Side-chain recognition between a minibinder and a nuclear transport factor 2 family protein

A surface that mixes nonpolar side chains with carboxylates poses two problems at once. A partner has to displace water from the nonpolar groups, yet any charge it covers needs a substitute for the water lost. The site considered here, on a nuclear transport factor 2 family protein from Actinomycetes, is such a surface, formed mainly by an acidic loop and two helical stretches.

The target sequence is: MSGKEPDPTDFSAVNTLLAAIEKGDMDEVRRCFAPDALTWHNFDEIEQDVHAMAAMLGHLCALSTSRSYEDRRITTVGSQAFLQYTLTAVLHSGGRFRMPAMMRLEVDSDGLVARIEEYFDSRVLDSLAEVS

The starting minibinder, of 70 residues, is: SKREALERLARIVGAEFPEVERSIAALLDRVLEDGDSLPEALRKFRDFAVFAGVLDSPTAQRELDRAARN

Predicted starting complex, target first:
């Protein structure tokens, strides 16, 4: 059993996760998640484990030269964080990816990300499906 | 049939991409449980495949195309 909860809730893993994705540092991304973490997206409504999530983020990082979480707004309630942002990426193909989104994120008592529920219009994924 | 096409697609993707095997199986179960039409189910599978990066697989891409043609 760890000591008590840190100062009400420690959300530093949220900022670390977003920064790691911007850097394309998948080892750091994995370290932000609890081992049993689950992610969920509104367009398919399935729960995915950390292995599936890491594969998906790795794919975005492989397709792009840069990524940025722009226009961030964060509100916290208990162990939850509600983030609004626009994820942008410059693709190796020369195209641009732009995904306005929102997520509800839970952190566990160790300060690791335990759950992400992310909402966006999946039509933005069409720009990733384009073939040169 | 619709069910058979989706089951084959899920099996092929899961075998080639073990990291998403449980996810694609869950998607199959979800679309069947919800009673999605074939076009609706294929859109979800395509969105999943793009998001997960499995469209870079010629095999997965062929199976998506096959399912779309009926």
């Amino acid at each position: 059993m760890s000591g008590k909860e840190p100062d009400p809730t420690d959300f530093s893993a949220v900022n670390t996760l977003l920064a790691a994705i911007e850097k394309g540092d998948m080892d750091e991304v994995r370290r932000c998640f609890a081992p049993d973490a689950l992610t969920w997206h509104n367009f398919d409504e399935i729960e995915q484990d950390v292995h599936a999530m890491a594969a998906m983020l790795g794919h975005l990082c492989a397709l792009s030269t840069s990524r940025s979480y722009e226009d961030r707004r964060i509100t916290t309630v208990g162990s939850q964080a509600f983030l609004q942002y626009t994820l942008t990426a410059v693709l190796h193909s020369g195209g641009r990816f732009r995904m306005p989104a929102m997520m509800r994120l839970e952190v566990d008592s160790d300060g690791l990300v335990a759950r992400i529920e992310e909402y966006f219009d999946s039509r933005v994924l069409d720009s990733l499906a384009e073939v040169s | 049939s619709k069910r058979e096409a989706l089951e084959r697609l899920a099996r092929i993707v899961g075998a080639e991409f073990p990291e998403v095997e449980r996810s694609i199986a869950a998607l199959l179960d979800r679309v069947l449980e919800d009673g999605d039409s074939l076009p609706e189910a294929l859109r979800k599978f395509r969105d999943f495949a793009v998001f997960a990066g499995v469209l870079d697989s010629p095999t997965a891409q062929r199976e998506l195309d096959r399912a779309a043609r009926n």

The binder meets the site with its second and third helices. Structures and binding changes alike are a model's predictions for each variant, not measurements. Each step edits the current lead, the best design up to that point, and is compared with it.

1. Gly53Tyr places an aromatic ring in a binder loop, where glycine only grazes target His59. The predicted interface is likely worse than that of the current lead, and the edit is dropped. The variant cannot be placed reliably on the target, so its contacts are unknown. The loop may need the small size or backbone freedom of glycine.

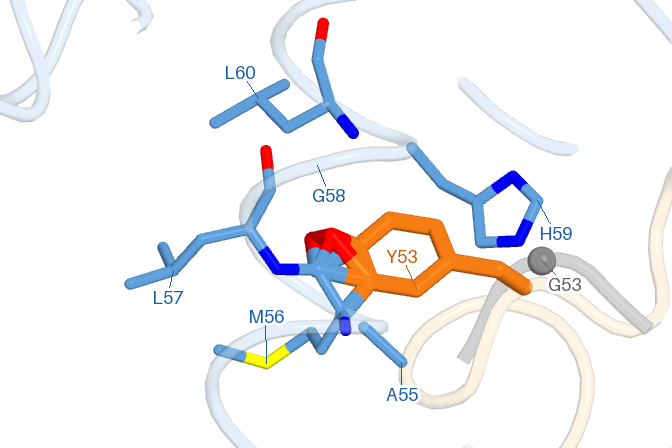
Gly53Tyr near target Ala55 through Leu60, including His59, with the old side chain gray, the new one orange and target residues blue. Dashes in these pictures mark polar contacts in a single prediction; the discussion ignores those that don't recur across predictions.

2. Arg30Tyr replaces an arginine in binder helix 2 that lies against target Glu45 and hydrogen bonds to its backbone. The edit is predicted to leave a much weaker binder and is set aside. No dependable bound arrangement emerges. Tyrosine probably cannot reproduce the flexible reach and positive charge that arginine brings to the acidic loop.

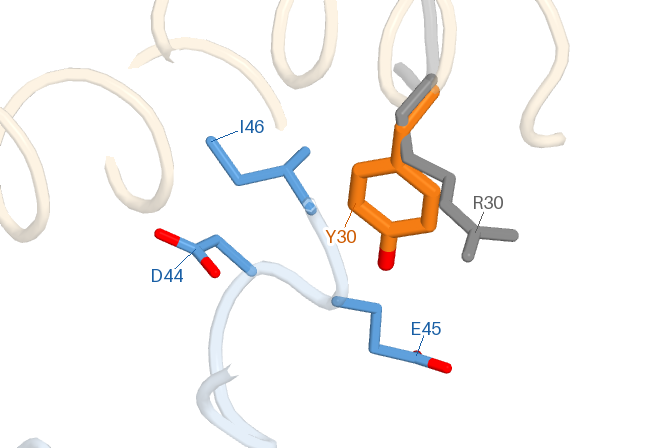
Arg30Tyr, laid onto the earlier design's pose, with target Asp44, Glu45 and Ile46.

3. Ala26Leu enlarges a helix 2 residue that rests on target Ile46. Carrying this edit, the binder is expected to attach with about equal firmness, so alanine stays. Leucine meets the same isoleucine and finds no other partner, which suggests that a methyl group already supplies the useful contact.

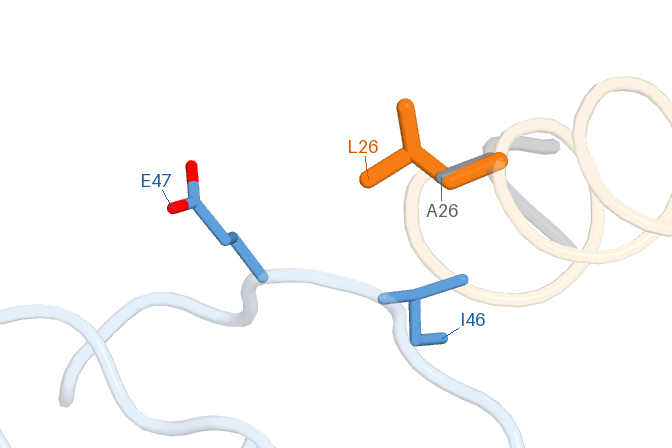
Ala26Leu beside target Ile46 and Glu47.

4. Leu27Phe and Arg30Tyr put two rings on helix 2, where leucine leans on target Ile46 and arginine holds the backbone of target Glu45. The variant is predicted to bind worse, and neither edit is kept. Its position on the target is uncertain. The loss is milder than with Arg30Tyr alone, but there are no reliable contacts to explain the difference.

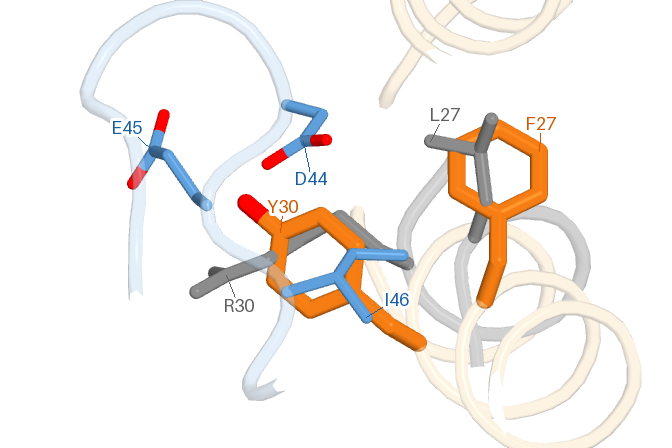
Leu27Phe and Arg30Tyr with target Asp44, Glu45 and Ile46.

5. Gly53His sets an imidazole at the binder loop position that brushes target His59. Under this edit, modelled binding is worse, and glycine remains. The complex is again too uncertain to interpret. Histidine is smaller and more polar than tyrosine, so their shared result hints that giving up glycine is itself the cost.

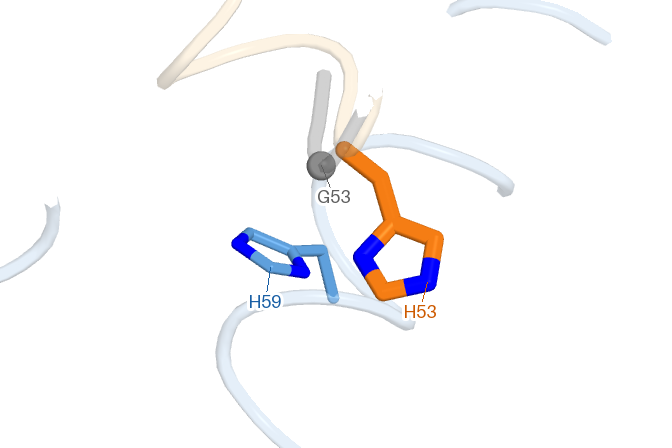
Gly53His next to target His59.

6. Phe48Leu trims a ring in binder helix 3 that sits against target Ile46 and Met56. The computed interface is likely about equal to that of the current lead, which is retained. Leucine keeps only Met56, and binder Phe51 loses contact with target Phe43 and Phe120. The contacts do not explain why these losses cost so little.

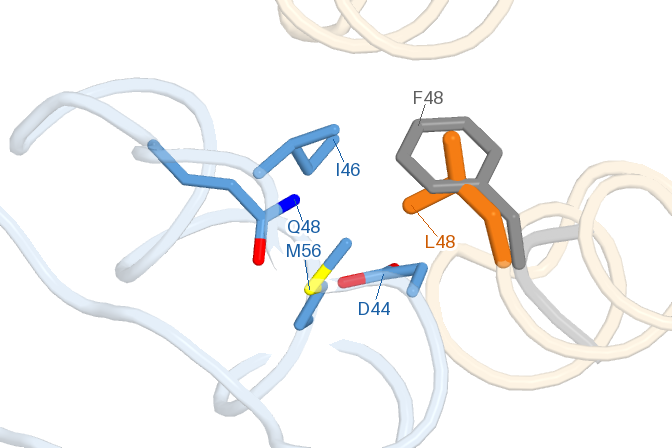
Phe48Leu among target Asp44, Ile46, Gln48 and Met56.

7. Asp34Arg reverses the charge of a helix 2 residue with no consistent partner on the target. The edit is predicted to make a much stronger binder, and this becomes the current lead. Arg34 forms a salt bridge with target Glu45. The likely benefit is twofold: a carboxylate leaves the vicinity of an acidic loop, and a cation long enough to reach that loop takes its place.

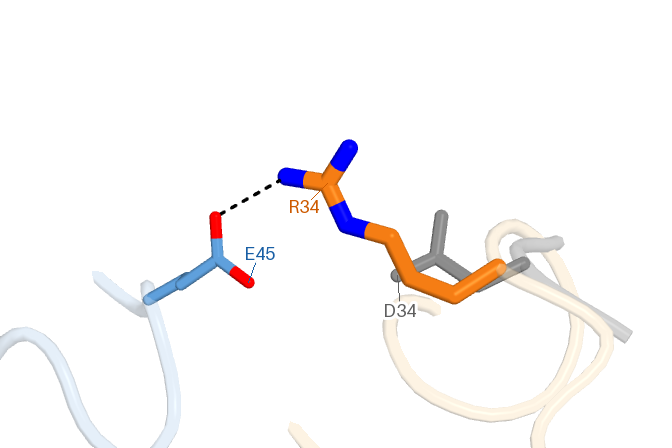
Asp34Arg with target Glu45.

8. Phe48Leu is now made alongside Arg34, again removing the ring that meets target Ile46 and Met56. With it, the binder is expected to attach far less firmly, so phenylalanine stays. Leucine only skims target Asp44, Ile46, Gln48 and Met56. Binder Arg30 shifts its packing from target Glu45 to Ile46, and binder Leu27 leaves target Asp44. In this background the ring may help seat both helices.

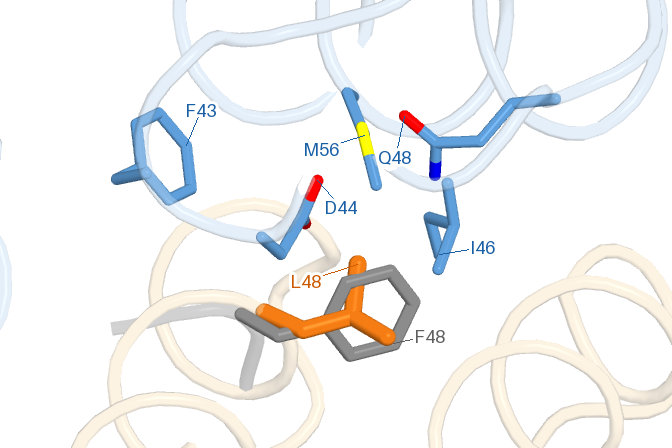
Phe48Leu with target Phe43, Asp44, Ile46, Gln48 and Met56.

9. Arg30Pro and Gly53Ile replace the arginine bonded to the backbone of target Glu45 and the glycine bordering target His59. The variant is predicted to bind far worse and is discarded. No trustworthy complex results. Proline cannot donate the hydrogen bond and tends to break helices, while branched isoleucine may constrain the loop. Their shares of the loss cannot be separated.

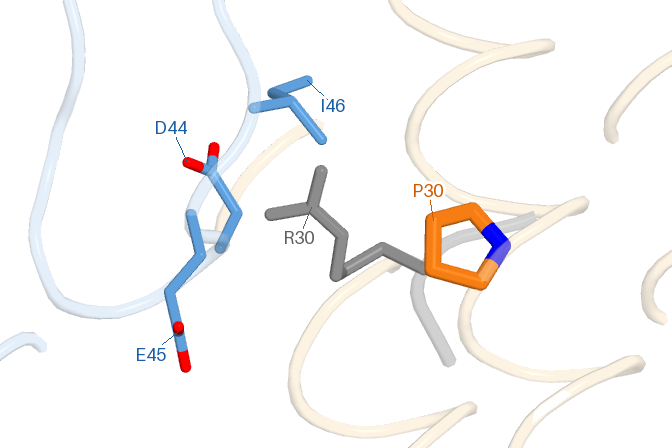
Arg30Pro near target Asp44, Glu45 and Ile46.

10. Asp47Phe removes a helix 3 carboxylate that hydrogen bonds to target Ser122, contacts target Phe43 and Leu125, and lies near the like charge of target Asp126. Under this edit, computed binding is far worse, and aspartate is retained. The ring touches all four residues but makes no hydrogen bond. Binder Val20 gains target Ala52, while binder Leu27, Val50 and Phe51 lose target Asp44, Leu125 and His41, respectively. The lost bond and disturbed packing probably outweigh any relief of repulsion.

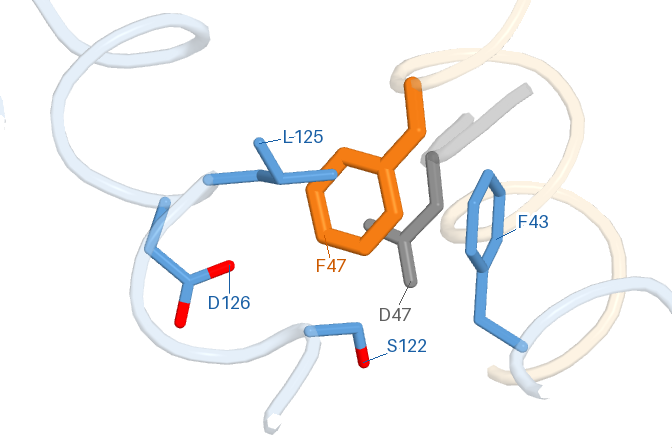
Asp47Phe among target Phe43, Ser122, Leu125 and Asp126.

11. Lys44Ala shortens a helix 3 lysine in only marginal contact with target Phe43 and Glu45. The predicted interface is likely far worse than that of the current lead, so lysine stays. Alanine has no lasting contact, although binder Arg30 gains a salt bridge with target Glu45. Contacts alone do not account for the loss. Lysine may attract the acidic loop from a distance.

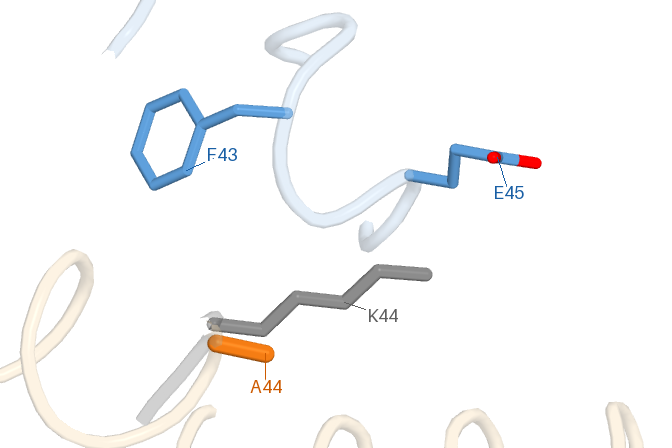
Lys44Ala with target Phe43 and Glu45.

12. Phe48Ser and Phe51His make two helix 3 positions polar. Phe48 covers target Ile46 and Met56, and Phe51 nestles among target His41, Phe43, Met56, Phe120 and Leu125. The pair is predicted to leave a much weaker binder and is not kept. Ser48 hydrogen bonds to target Asp44, His51 keeps every partner except Phe120, and binder Ala52 loses target Met56. The new bond seems a poor exchange for the nonpolar packing, though neither edit is isolated.

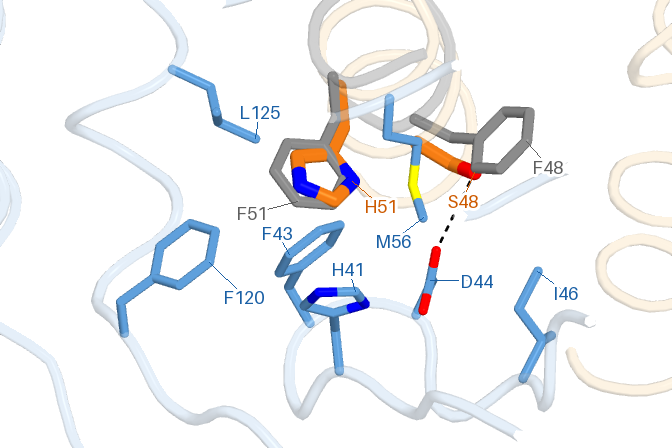
Phe48Ser and Phe51His with target His41, Phe43, Asp44, Ile46, Met56, Phe120 and Leu125.

13. Val50Ile adds one carbon to a helix 3 residue lying on target Leu125, Leu128 and Ala129. Carrying it, the binder is expected to attach more firmly, and the variant becomes the current lead. Isoleucine has the same partners. It probably fills this nonpolar patch more completely while preserving the branched shape of valine.

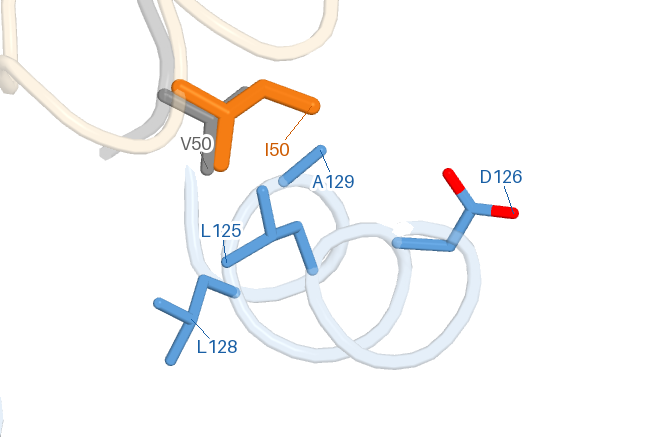
Val50Ile beside target Leu125, Asp126, Leu128 and Ala129.

14. Phe51Gln and Ala52Phe move an aromatic ring one position along helix 3. Binder Phe51 contacts target His41, Phe43, Met56, Phe120 and Leu125, whereas binder Ala52 meets only Met56. The variant is predicted to bind better, and both edits enter the current lead. Gln51 retains Phe43, Met56 and Leu125, and Phe52 spreads over target Gln48, Ala52, Ala55 and Met56. Binder Arg30 gains target Ile46, while binder Ser23, Leu27 and Asp47 lose packing against target Gln48, Asp44 and Phe43, respectively. The new ring may more than repay these losses, but the credit belongs to the pair.

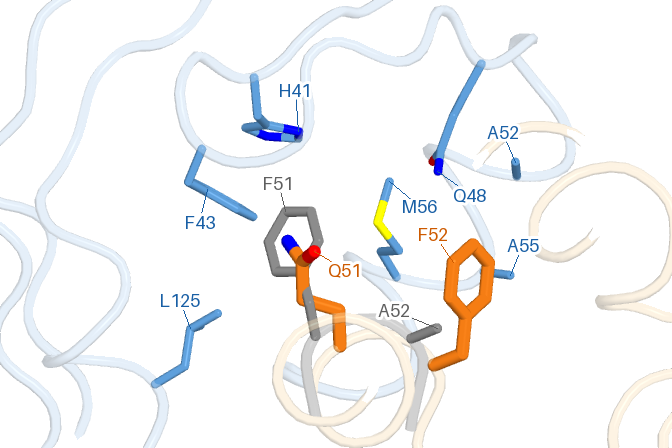
Phe51Gln and Ala52Phe with target His41, Phe43, Gln48, Ala52, Ala55, Met56 and Leu125.

15. Arg22Lys exchanges one cation for another in helix 2, where arginine just reaches target Asp49. Predicted binding is essentially unaffected, and arginine stays. Lysine forms a salt bridge with Asp49. Either residue presumably offers similar attraction, and closer pairing may be offset by the cost of shedding water.

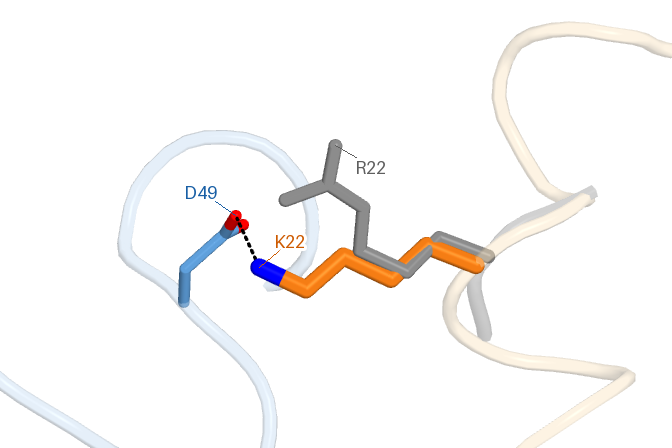
Arg22Lys next to target Asp49.

16. Gly53Leu gives an aliphatic side chain to the binder loop residue that skirts target His59. The computed interface is likely far worse than that of the current lead, and the edit is dropped. Leucine rests on His59, which also hydrogen bonds to the backbone of binder Ile50. Binder Ser23 regains packing with target Gln48, while binder Arg30 loses it with target Glu45. As with the other replacements here, loop strain is a plausible cost, and the added contacts apparently fail to offset it.

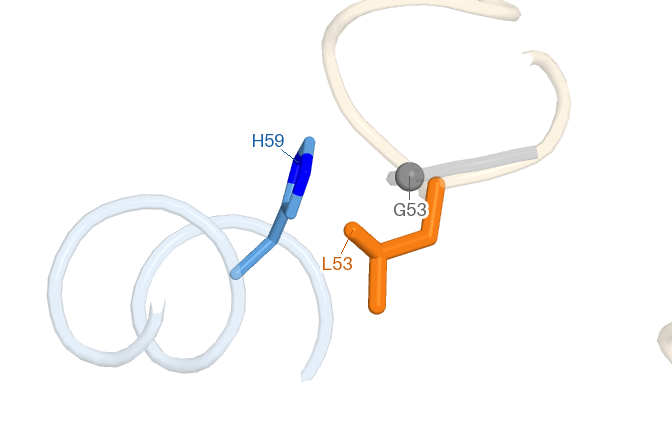
Gly53Leu beside target His59.

17. Phe48Leu is made in the presence of Ile50, Gln51 and Phe52, where the old ring has only a glancing contact with target Gln48. The edit is predicted to give a stronger binder, which becomes the current lead. Leucine lightly touches target Asp44, Ile46 and Gln48, and Gln48 now packs against binder Ser23 instead of binder Phe52. The same edit is neutral in step 6 and very costly in step 8. With Phe52 covering target Met56, the ring at position 48 may be redundant, and a smaller residue may let its neighbours settle.

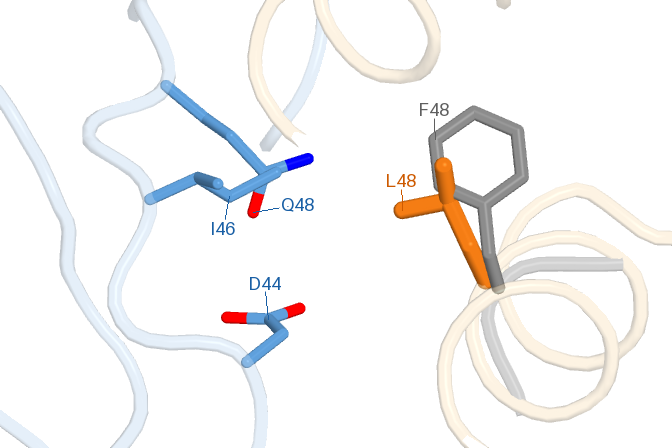
Phe48Leu with target Asp44, Ile46 and Gln48.

The best design overall comes from step 17. It carries Asp34Arg, Phe48Leu, Val50Ile, Phe51Gln and Ala52Phe, has a confidently modelled interface, and is predicted to bind far better than the start.

Its sequence is: SKREALERLARIVGAEFPEVERSIAALLDRVLERGDSLPEALRKFRDLAIQFGVLDSPTAQRELDRAARN

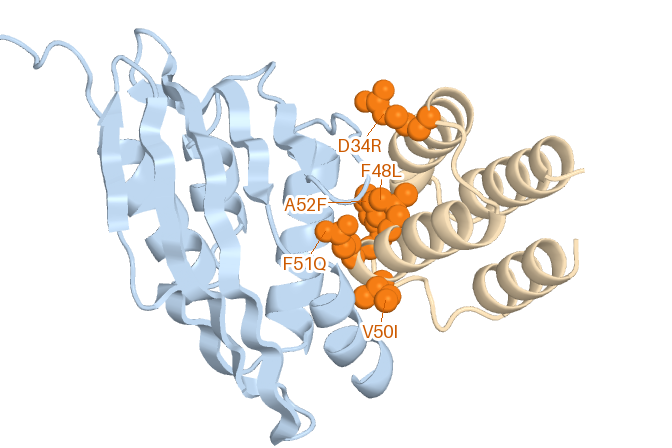
The whole final complex, with the target pale blue, the binder pale orange and side chains that differ from the start as orange spheres.

The predictions favor a binder that brings positive charge to the target's acidic loop. Binder Arg30 bonds to the backbone of target Glu45, Arg34 pairs with its carboxylate, and Lys44 appears important despite scant contact. In the final model, binder Arg22 and Arg46 also form salt bridges with target Asp49 and Asp126. Short polar side chains supply further hydrogen bonds, from binder Ser23 to target Gln48 and between binder Asp47 and target Ser122.

For the nonpolar surface, the predictions favor binder Ile50 on target Leu125, Leu128 and Ala129, and the binder pair Gln51 and Phe52 around target Met56. Binder Ala26 and Leu27 cover target Ile46, with no evident gain from leucine at 26. Binder position 48 depends on its neighbours, and leucine is preferred only once the edits at 50, 51 and 52 are present. The changes to avoid, on these predictions, are removing the binder's Arg30 or Lys44, trading Asp47 for an aromatic ring, making positions 48 and 51 polar together, and putting a bulky residue in place of Gly53.